A binder to this site on the hydroxyacylglutathione hydrolase GloC, from Candidatus Acetothermia bacterium, must cover a largely helical surface where aromatic and aliphatic side chains lie among charges of both signs. Burying the nonpolar groups is favorable, but polar groups that lose their water need new partners.

The target sequence is: MVFQVLETPGHTPGSVTFKSGGMLFTGDTLFAGSCGRTDFPGGDWRAMLASLKRLYELPGEFKVYPGHEWTTTLGDERRTNCFMRQALDEA

The starting binder, an antibody Fv, is: VH: EVQLQQSGTVLARPGTSVKMSCKASGYTFTRHLIHWVKQRPGQGLEWIGSIVPRYDDTNYKQKFKGKAKLTAVTSASTAYMEVNSLTNEDSAVYYCTRRGQFKGFAYWGQGTLVTVSA VL: DIQMTQTTSSLSASLGDRVTIGCRASQDVSKFVNWYQQKPDGAVRLLIYYANKLHSGVPSRFSGSGSGTHFSLTISNLEQEDIGTYFCHQMYRYPTTFGSGTKLEIK

Co-folded model of the target and the binder:
């Protein structure tokens, strides 16, 4: 099994998402209906939104496995996650 | 400057449909969502839903699913909302609005008044 | 759905006064609360976002505070042009929701 590493900073500067086949392991970046906190030291809200936009724009459908809490799909989060959709409001 | 120009006042009969427009200018239409907000006379603001024009991707408040239909024509930089099966409860001012980056709804249309009467 | 409650439906104040409008969320919304002014003619403008950040072009006599479930908008040195209805708004969860509004009148 081959994992691609995507840099998805926001919760921490070093936060990453692993992509393998139809799966995303989103750590503390994307959760079902939510996203990771950015108010701890090293957190960055602008970076979090950029990371969520990167995930939104991935081609295709993925099963999403957050670092904790419930699994979801990228399709569901694209439609319903208010932070992921906020990330699409570009400059 | 960002502008959202909405279509004019509509007088409609119960049971019919209305389609209203929101023409955007001053920004790249496909890079931002368009949200729609309802305000009945003398009442507060109620979010209806939003559309991502680039992907034709919609999200609705549950009560408006099947009642409102959001679309966009990217070549015309215009978003549309159709409200079907009109009743007196649909009489309202309808706003289109857009977020500012990292902000709330920074840009508002002037509103479209819809009046439904027999 | 997250309910936003503004218990004060109307306020009457004098020019130069300081007024505070409260807003309560039915569950934690962090700092994802905005404030809007609606003029009597229906025009809506953003005043405050992220609980306490001033939108560009809005006079500094407007300020916001709060986090979690309790939020407030303060208008210092009230001016005639501040007449209108003020709404709080959460953008933490869909459906995004507004308070019922607080109408401000100048006596």
């Amino acid at each position: 099994m081959v994992f691609q590493v995507l840099e998805t900073p926001g919760h921490t500067p070093g936060s990453v998402t692993f992509k393998s086949g139809g799966m995303l392991f989103t750590g503390d970046t994307l959760f079902a209906g939510s996203c990771g906190r950015t108010d701890f030291p090293g957190g960055d809200w602008r970076a979090m939104l950029a990371s969520l936009k990167r995930l939104y724009e991935l081609p295709g459908e993925f099963k999403v496995y957050p670092g904790h809490e419930w699994t979801t799909t990228l399709g569901d989060e694209r439609r319903t996650n208010c932070f992921m959709r906020q990330a699409l409001d570009e400059a | 400057e960002v502008q959202l120009q909405q279509s004019g006042t509509v007088l409609a009969r119960p049971g019919t449909s209305v389609k209203m427009s929101c023409k955007a200018s001053g920004y790249t239409f496909t890079r931002h969502l368009i949200h729609w907000v309802k305000q009945r006379p003398g009442q507060g603001l109620e979010w209806i839903g939003s559309i991502v024009p680039r992907y034709d991707d919609t999200n609705y408040k549950q009560k408006f699913k099947g009642k409102a239909k959001l679309t966009a024509v990217t070549s015309a930089s215009t978003a549309y909302m159709e409200v079907n099966s009109l009743t007196n409860e649909d009489s309202a001012v309808y706003y289109c609005t857009r977020r500012g980056q990292f902000k709330g709804f920074a840009y508002w249309g002037q509103g479209t008044l819809v009046t439904v009467s027999a | 759905d997250i309910q936003m409650t503004q218990t004060t439906s109307s306020l009457s104040a004098s020019l130069g006064d300081r007024v505070t409008i409260g807003c309560r969320a039915s569950q934690d919304v962090s700092k994802f609360v905005n404030w809007y002014q609606q003029k009597p003619d229906g025009a809506v403008r953003l005043l405050i976002y992220y609980a306490n950040k001033l939108h560009s072009g809005v006079p500094s006599r407007f300020s916001g505070s709060g986090s979690g479930t309790h939020f407030s908008l303060t208008i210092s040195n009230l001016e005639q042009e501040d007449i209108g209805t003020y709404f709080c708004h959460q953008m933490y969860r869909y459906p995004t929701t507004f308070g019922s509004g607080t109408k401000l009148e100048i006596k």

All structures here are predicted, and every verdict on binding is computed from their interfaces rather than measured. The prefixes H: and L: mark the binder's heavy and light chains, each numbered sequentially, while target residues have no prefix.

Initially, CDR-H1 meets the target between R85 and E90, CDR-H2 lies over Y56, R79, R85 and L88, and CDR-H3 reaches R46, L49, Q86 and A91. The light chain contacts G33, W45, T80 through F83, and R85.

## Design 1: H:V52I/H:F102Y

Introduced into the starting binder, H:V52I/H:F102Y is a predicted improvement for binding. Where H:V52 touches only L88, the longer isoleucine also reaches Y56 and R85. H:Y102 rests against R46 and L49, just as phenylalanine does. Fuller packing at H:52 is a plausible explanation, although neither mutation is tested alone. Both are carried forward.

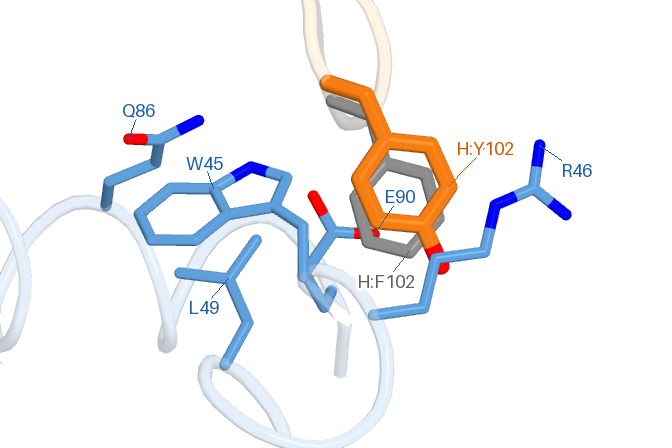
H:F102Y beside W45, R46, L49, Q86 and E90, with the old side chain gray, the new one orange and target residues blue. In every panel, a dashed line is a polar contact in that particular model; a bond that most other predictions lack is treated as absent in the text.

## Design 2: L:Y94N

Compared with the best design so far, the L:Y94N variant ranks far lower for predicted binding. The tyrosine in CDR-L3 lies across T80, N81, C82 and R85, whereas with the smaller, polar asparagine the binder cannot be placed reliably. This version of the binder appears to depend on the ring's broad contact, and tyrosine stays.

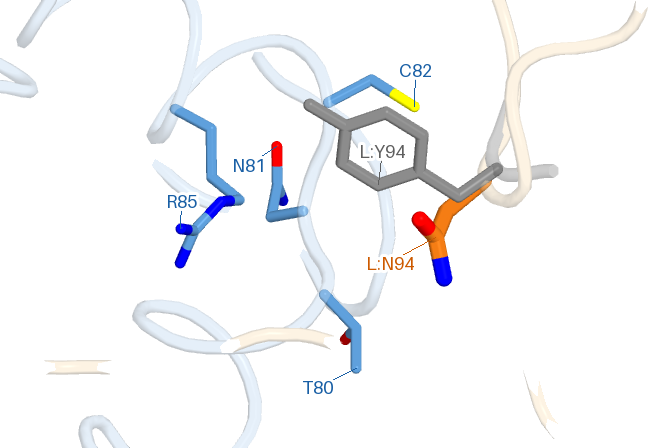
L:Y94N with target residues T80, N81, C82 and R85.

## Design 3: H:Y55R

Should the binder carry H:Y55R, its affinity is predicted to fall sharply. H:Y55 packs against Y56 and L88 and hydrogen bonds to E57. Arginine could in principle pair with that glutamate, yet no dependable binding mode emerges. A positive charge is probably a poor substitute for the ring's packing, and the mutation is dropped.

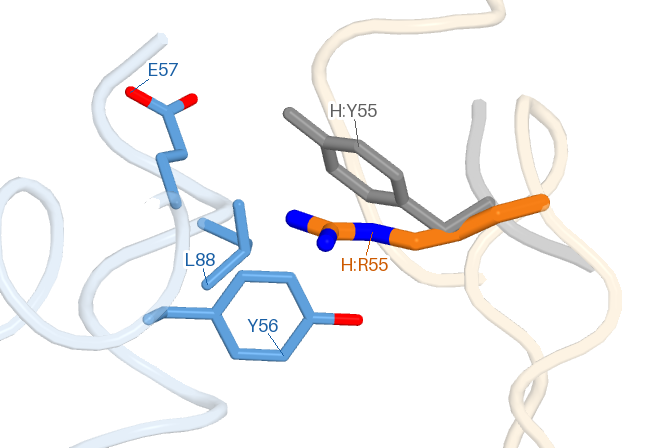
H:Y55R laid onto the earlier design's pose, near Y56, E57 and L88.

## Design 4: H:D57E

The modelled interface with H:D57E is likely much worse than that of the best design so far. H:D57 hydrogen bonds to Y56 and holds R85 through both a salt bridge and a backbone hydrogen bond. Glutamate preserves the charge but leaves the binder's position uncertain, suggesting that this network cannot accommodate an extra methylene. Aspartate is retained.

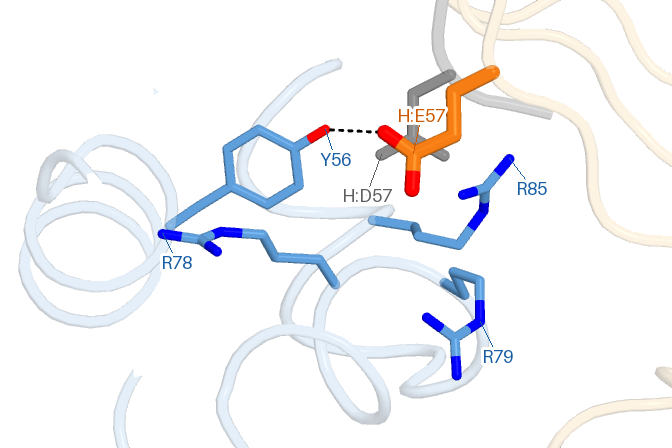
H:D57E with target residues Y56, R78, R79 and R85.

## Design 5: L:Y94A

With L:Y94A, the binder is expected to bind far less tightly. Alanine makes no lasting contact with the target, where tyrosine spans T80, N81, C82 and R85. A methyl group presumably cannot supply the support that the binder draws from the ring at this stage, and the mutation is discarded.

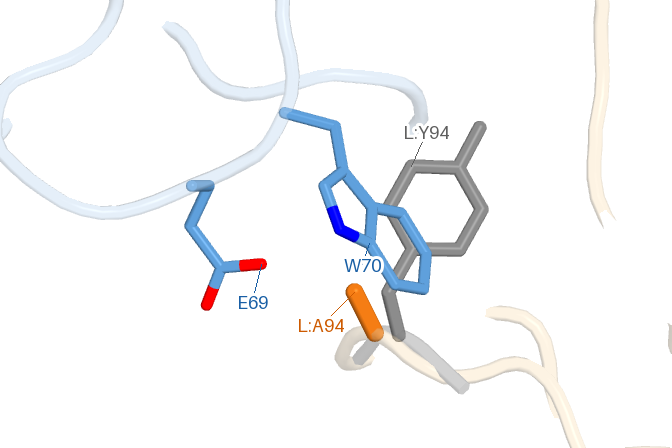
L:Y94A with the old binder laid onto the new pose, showing target residues E69 and W70.

## Design 6: H:S50T/L:F32I

The pair H:S50T/L:F32I is a predicted setback for binding. H:S50 hydrogen bonds to R85, which threonine only grazes. L:F32 contacts W45 and F83, while isoleucine keeps only W45. Elsewhere L:Y50 gains contact with W45, but H:I52 and H:D57 lose Y56, and H:N59 loses its packing against R85. Either mutation could cause this loosening, and neither is kept.

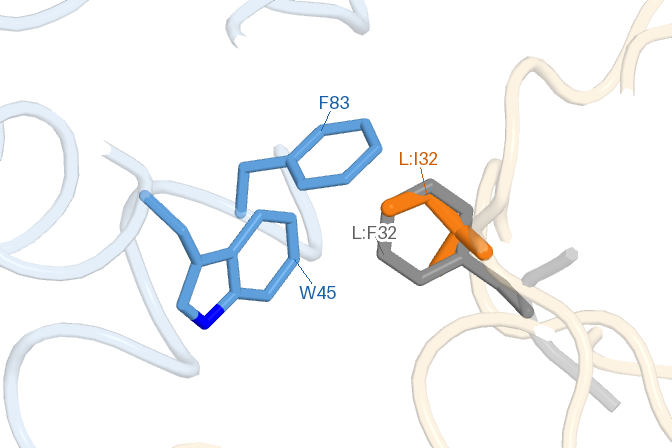
L:F32I with target residues W45 and F83.

## Design 7: H:D57A/L:Y94G

Set against the best design so far, H:D57A/L:Y94G ranks far lower in the prediction. Alanine removes the carboxylate that engages Y56 and R85, and glycine removes the ring covering T80 through C82 and R85. The complex has no trustworthy arrangement, perhaps because both chains lose part of their hold on R85. The individual costs cannot be separated, and the pair is rejected.

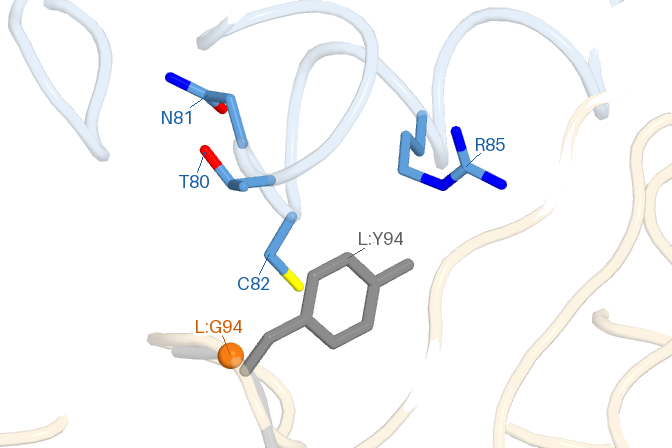
L:Y94G laid onto the earlier design's pose, near T80, N81, C82 and R85.

## Design 8: H:L33D

If the binder carries H:L33D, its predicted affinity drops steeply. H:L33 sits against R85 and L88 while its backbone hydrogen bonds to D89. With aspartate, the model finds no convincing way to dock. Lost nonpolar packing and repulsion from D89 may together outweigh any attraction to R85. Leucine remains.

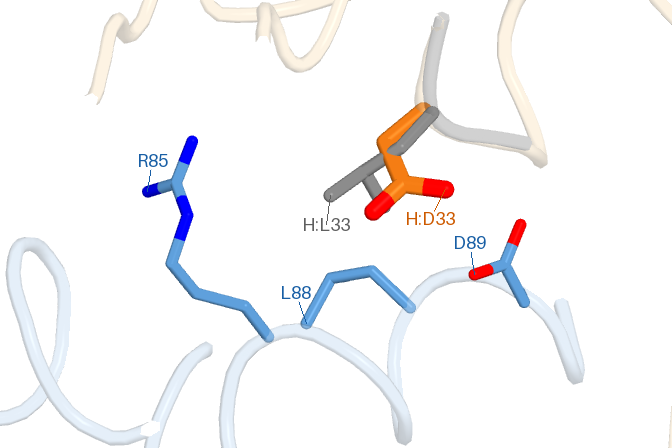
H:L33D laid onto the earlier design's pose, near R85, L88 and D89.

## Design 9: L:R93Y

For L:R93Y, the computed interface is likely far poorer than that of the best design so far. L:R93 hydrogen bonds to the backbone of G33, and the tyrosine variant has no well-defined placement. That contact alone hardly explains so large an effect. Arginine is kept.

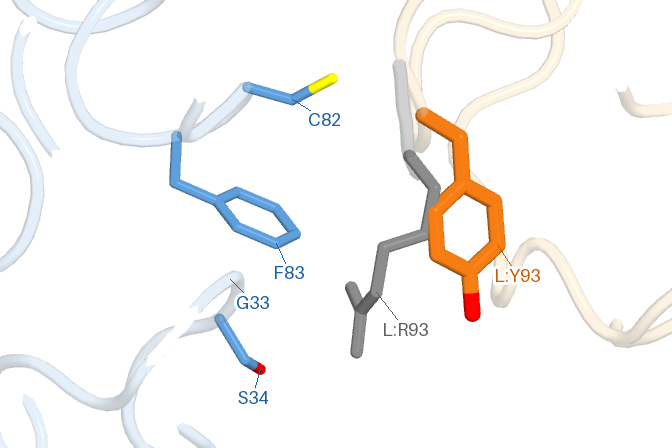
L:R93Y with target residues G33, S34, C82 and F83.

## Design 10: H:S50D

With H:S50D, the binder is expected to bind more tightly. The serine's hydrogen bond to R85 becomes a salt bridge, so that this arginine now pairs with both H:D50 and H:D57. A guanidinium group can donate hydrogen bonds in several directions, which probably lets it benefit from another carboxylate. The mutation joins H:V52I/H:F102Y in the best design so far.

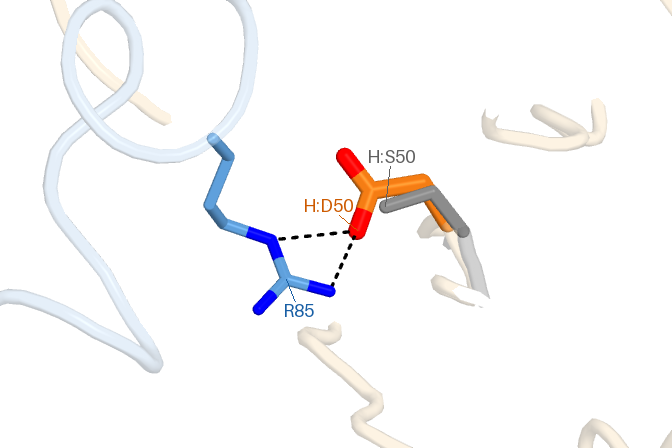
H:S50D with target residue R85.

## Design 11: H:Y102R/L:F32H

Added to this binder, H:Y102R/L:F32H is a setback for predicted binding. H:R102 preserves the packing against R46 and L49 but brings a positive charge close to R46. L:H32 still meets W45 and F83, with a more polar ring. H:R99 gains bonds to Q86 and D89, and L:M91 to Q86, while H:Y55 loses its bond to E57. Repulsion or weaker hydrophobic contact could be responsible, and neither mutation goes forward.

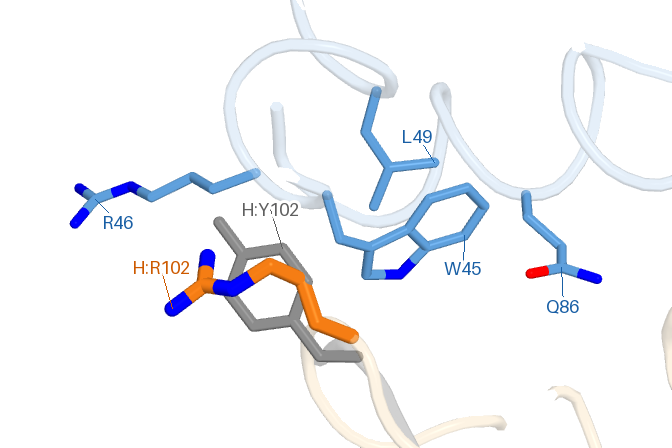
H:Y102R with target residues W45, R46, L49 and Q86.

## Design 12: H:R31Q

Benchmarked against the best design so far, H:R31Q ranks about equally for predicted binding. Glutamine keeps the packing and the backbone-to-backbone hydrogen bond with E90, and replaces the salt bridge with a hydrogen bond. H:Q101 also comes to touch E90. The charge at H:31 thus seems dispensable, but without a gain the mutation is not adopted.

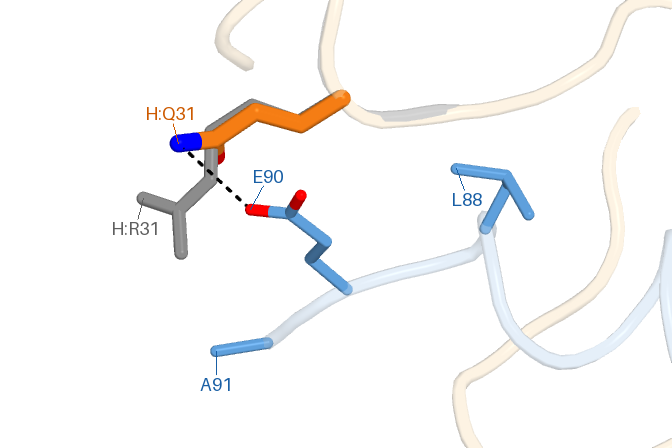
H:R31Q with target residues L88, E90 and A91.

## Design 13: H:Y55P/L:Y92F

Should the binder carry H:Y55P/L:Y92F, its affinity is expected to fall. L:F92 retains the tyrosine's contact with F83, whereas H:P55 gives up Y56, E57 and L88. H:H32, H:L33 and H:I52 also lose contacts, although H:R99 and L:M91 gain polar ones. This pattern points toward the proline without isolating its effect. Both mutations are dropped.

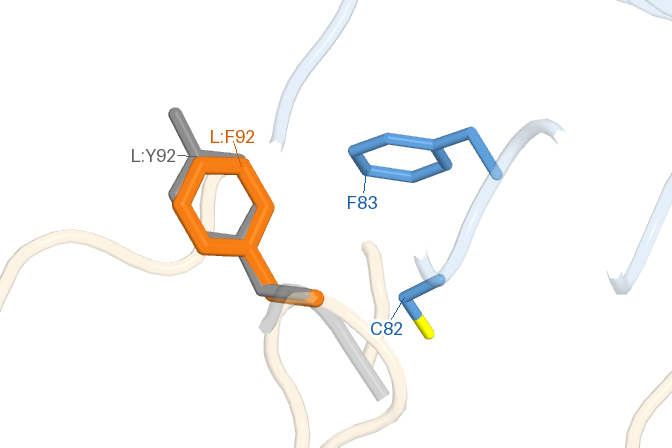
L:Y92F with target residues C82 and F83.

## Design 14: H:I52Q

The predicted interface with H:I52Q is likely worse than that of the best design so far. Isoleucine touches Y56, R85 and L88, but glutamine touches only L88, as the original valine does. The position appears to suit a nonpolar side chain large enough to fill the space between these residues. Isoleucine stays.

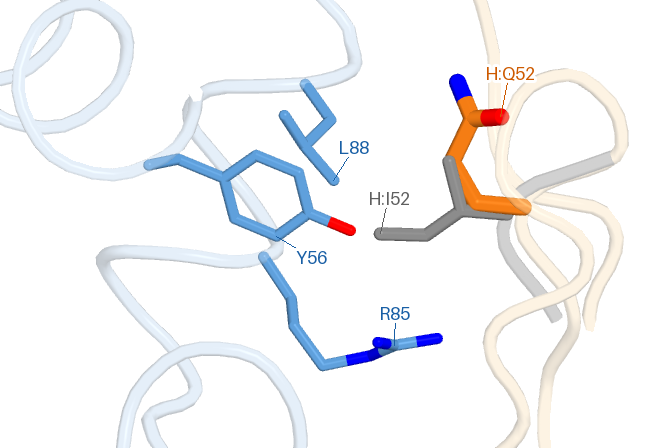
H:I52Q with target residues Y56, R85 and L88.

## Design 15: L:Y94N

With L:Y94N, the current binder is expected to bind more tightly, and the mutation is carried forward. Asparagine contacts only T80, giving up the tyrosine's packing against N81, C82 and R85, so the contacts do not explain the gain.

The same mutation fares far worse in design 2, and the only difference in sequence is H:S50D. One interpretation is that the added salt bridge secures R85 well enough to make the ring unnecessary. A mutation's effect depends on the background in which it is made.

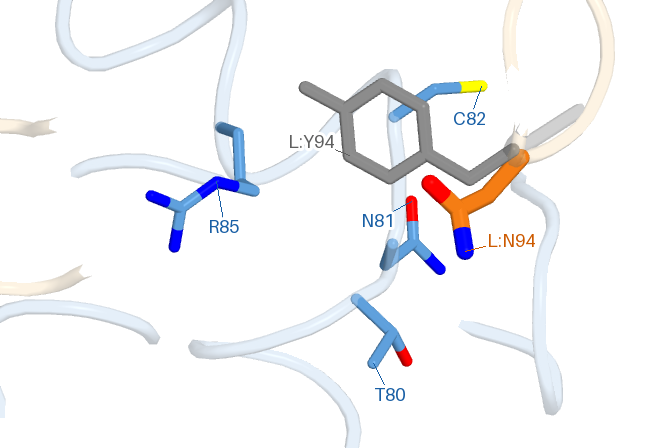
L:Y94N beside target residues T80, N81, C82 and R85.

## Design 16: H:D50Y

Introduced into this binder, H:D50Y is a large predicted setback. It removes the carboxylate paired with R85, and the binder can no longer be positioned with confidence. Serine is tolerated here in earlier designs, so the ring's bulk may add to the cost of the lost charge, as may the absence of L:Y94. Aspartate is retained.

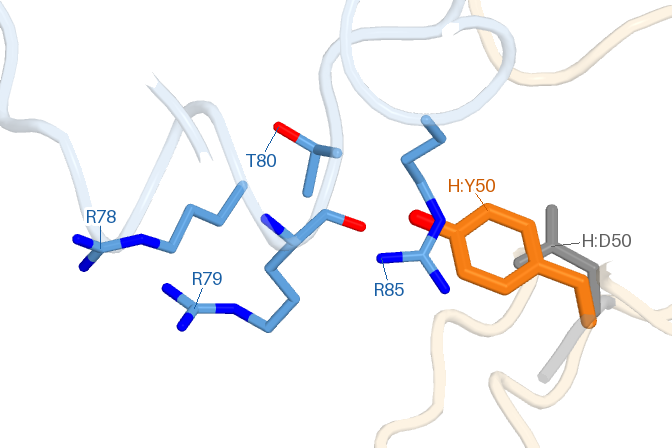
H:D50Y laid onto the earlier design's pose, near R78, R79, T80 and R85.

## Design 17: H:R99G/H:Y102Q

Compared with the best design so far, H:R99G/H:Y102Q ranks about the same for predicted binding. H:R99 hydrogen bonds to Q86 and packs against Q86 and D89, while glycine merely brushes D89. H:Q102 exchanges R46 and L49 for packing and a hydrogen bond with W45. H:H32 loses its bonds to D89 and E90, but H:L33 gains packing with D89, and H:Q101 reaches L49 and D89. The gains and losses apparently cancel, and the pair is not adopted.

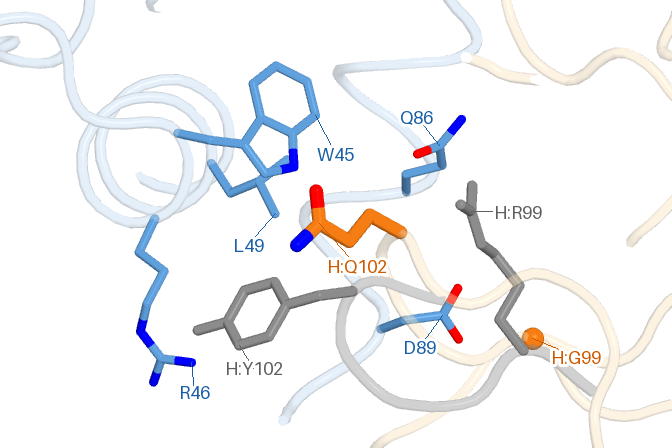
H:R99G/H:Y102Q with target residues W45, R46, L49, Q86 and D89.

## The resulting binder

The best design overall is design 15, carrying H:S50D/H:V52I/H:F102Y/L:Y94N. It ranks far above the starting binder for predicted binding, and its interface is modelled with confidence.

Its sequence is: VH: EVQLQQSGTVLARPGTSVKMSCKASGYTFTRHLIHWVKQRPGQGLEWIGDIIPRYDDTNYKQKFKGKAKLTAVTSASTAYMEVNSLTNEDSAVYYCTRRGQYKGFAYWGQGTLVTVSA VL: DIQMTQTTSSLSASLGDRVTIGCRASQDVSKFVNWYQQKPDGAVRLLIYYANKLHSGVPSRFSGSGSGTHFSLTISNLEQEDIGTYFCHQMYRNPTTFGSGTKLEIK

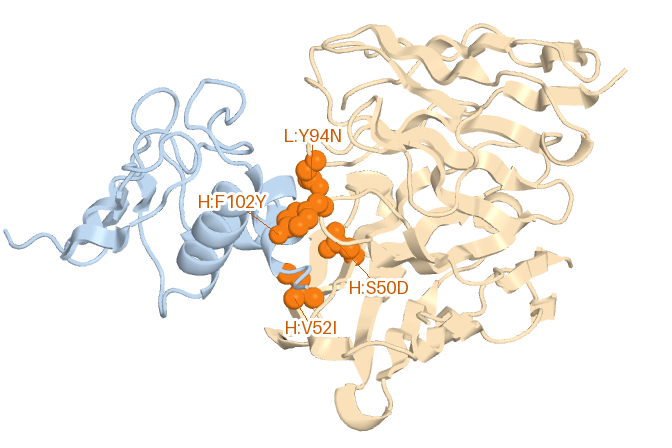
The whole final complex, with the target pale blue, the binder pale orange and the side chains that differ from the start as orange spheres.

The predictions favor a binder organized around R85 and the neighboring Y56 and L88. Aspartates at H:50 and H:57 pair with the arginine's charge, while leucine at H:33 and isoleucine at H:52 supply nonpolar packing around it. Tyrosine at H:55 covers Y56 and L88 and bonds to E57. At L:94, tyrosine is preferred while H:50 is serine, but asparagine is preferred once H:D50 is present.

Farther out, the favored design places aromatic rings at L:32 and L:92 against the patch formed by W45 and F83, although the evidence comes only from paired mutations. Arginine is preferred to tyrosine at L:93, for unclear reasons. There is more latitude at H:31, which accepts glutamine, and in CDR-H3, which accepts H:R99G/H:Y102Q together.

The predictions argue against lengthening the acid at H:57, placing a bulky ring at H:50, putting an acid at H:33 or a polar amide at H:52, and removing the ring at H:55. More tentatively, they disfavor a positive charge beside R46. Charge complementarity appears to help at this site when the side chain also has a suitable reach and the surrounding nonpolar packing is preserved.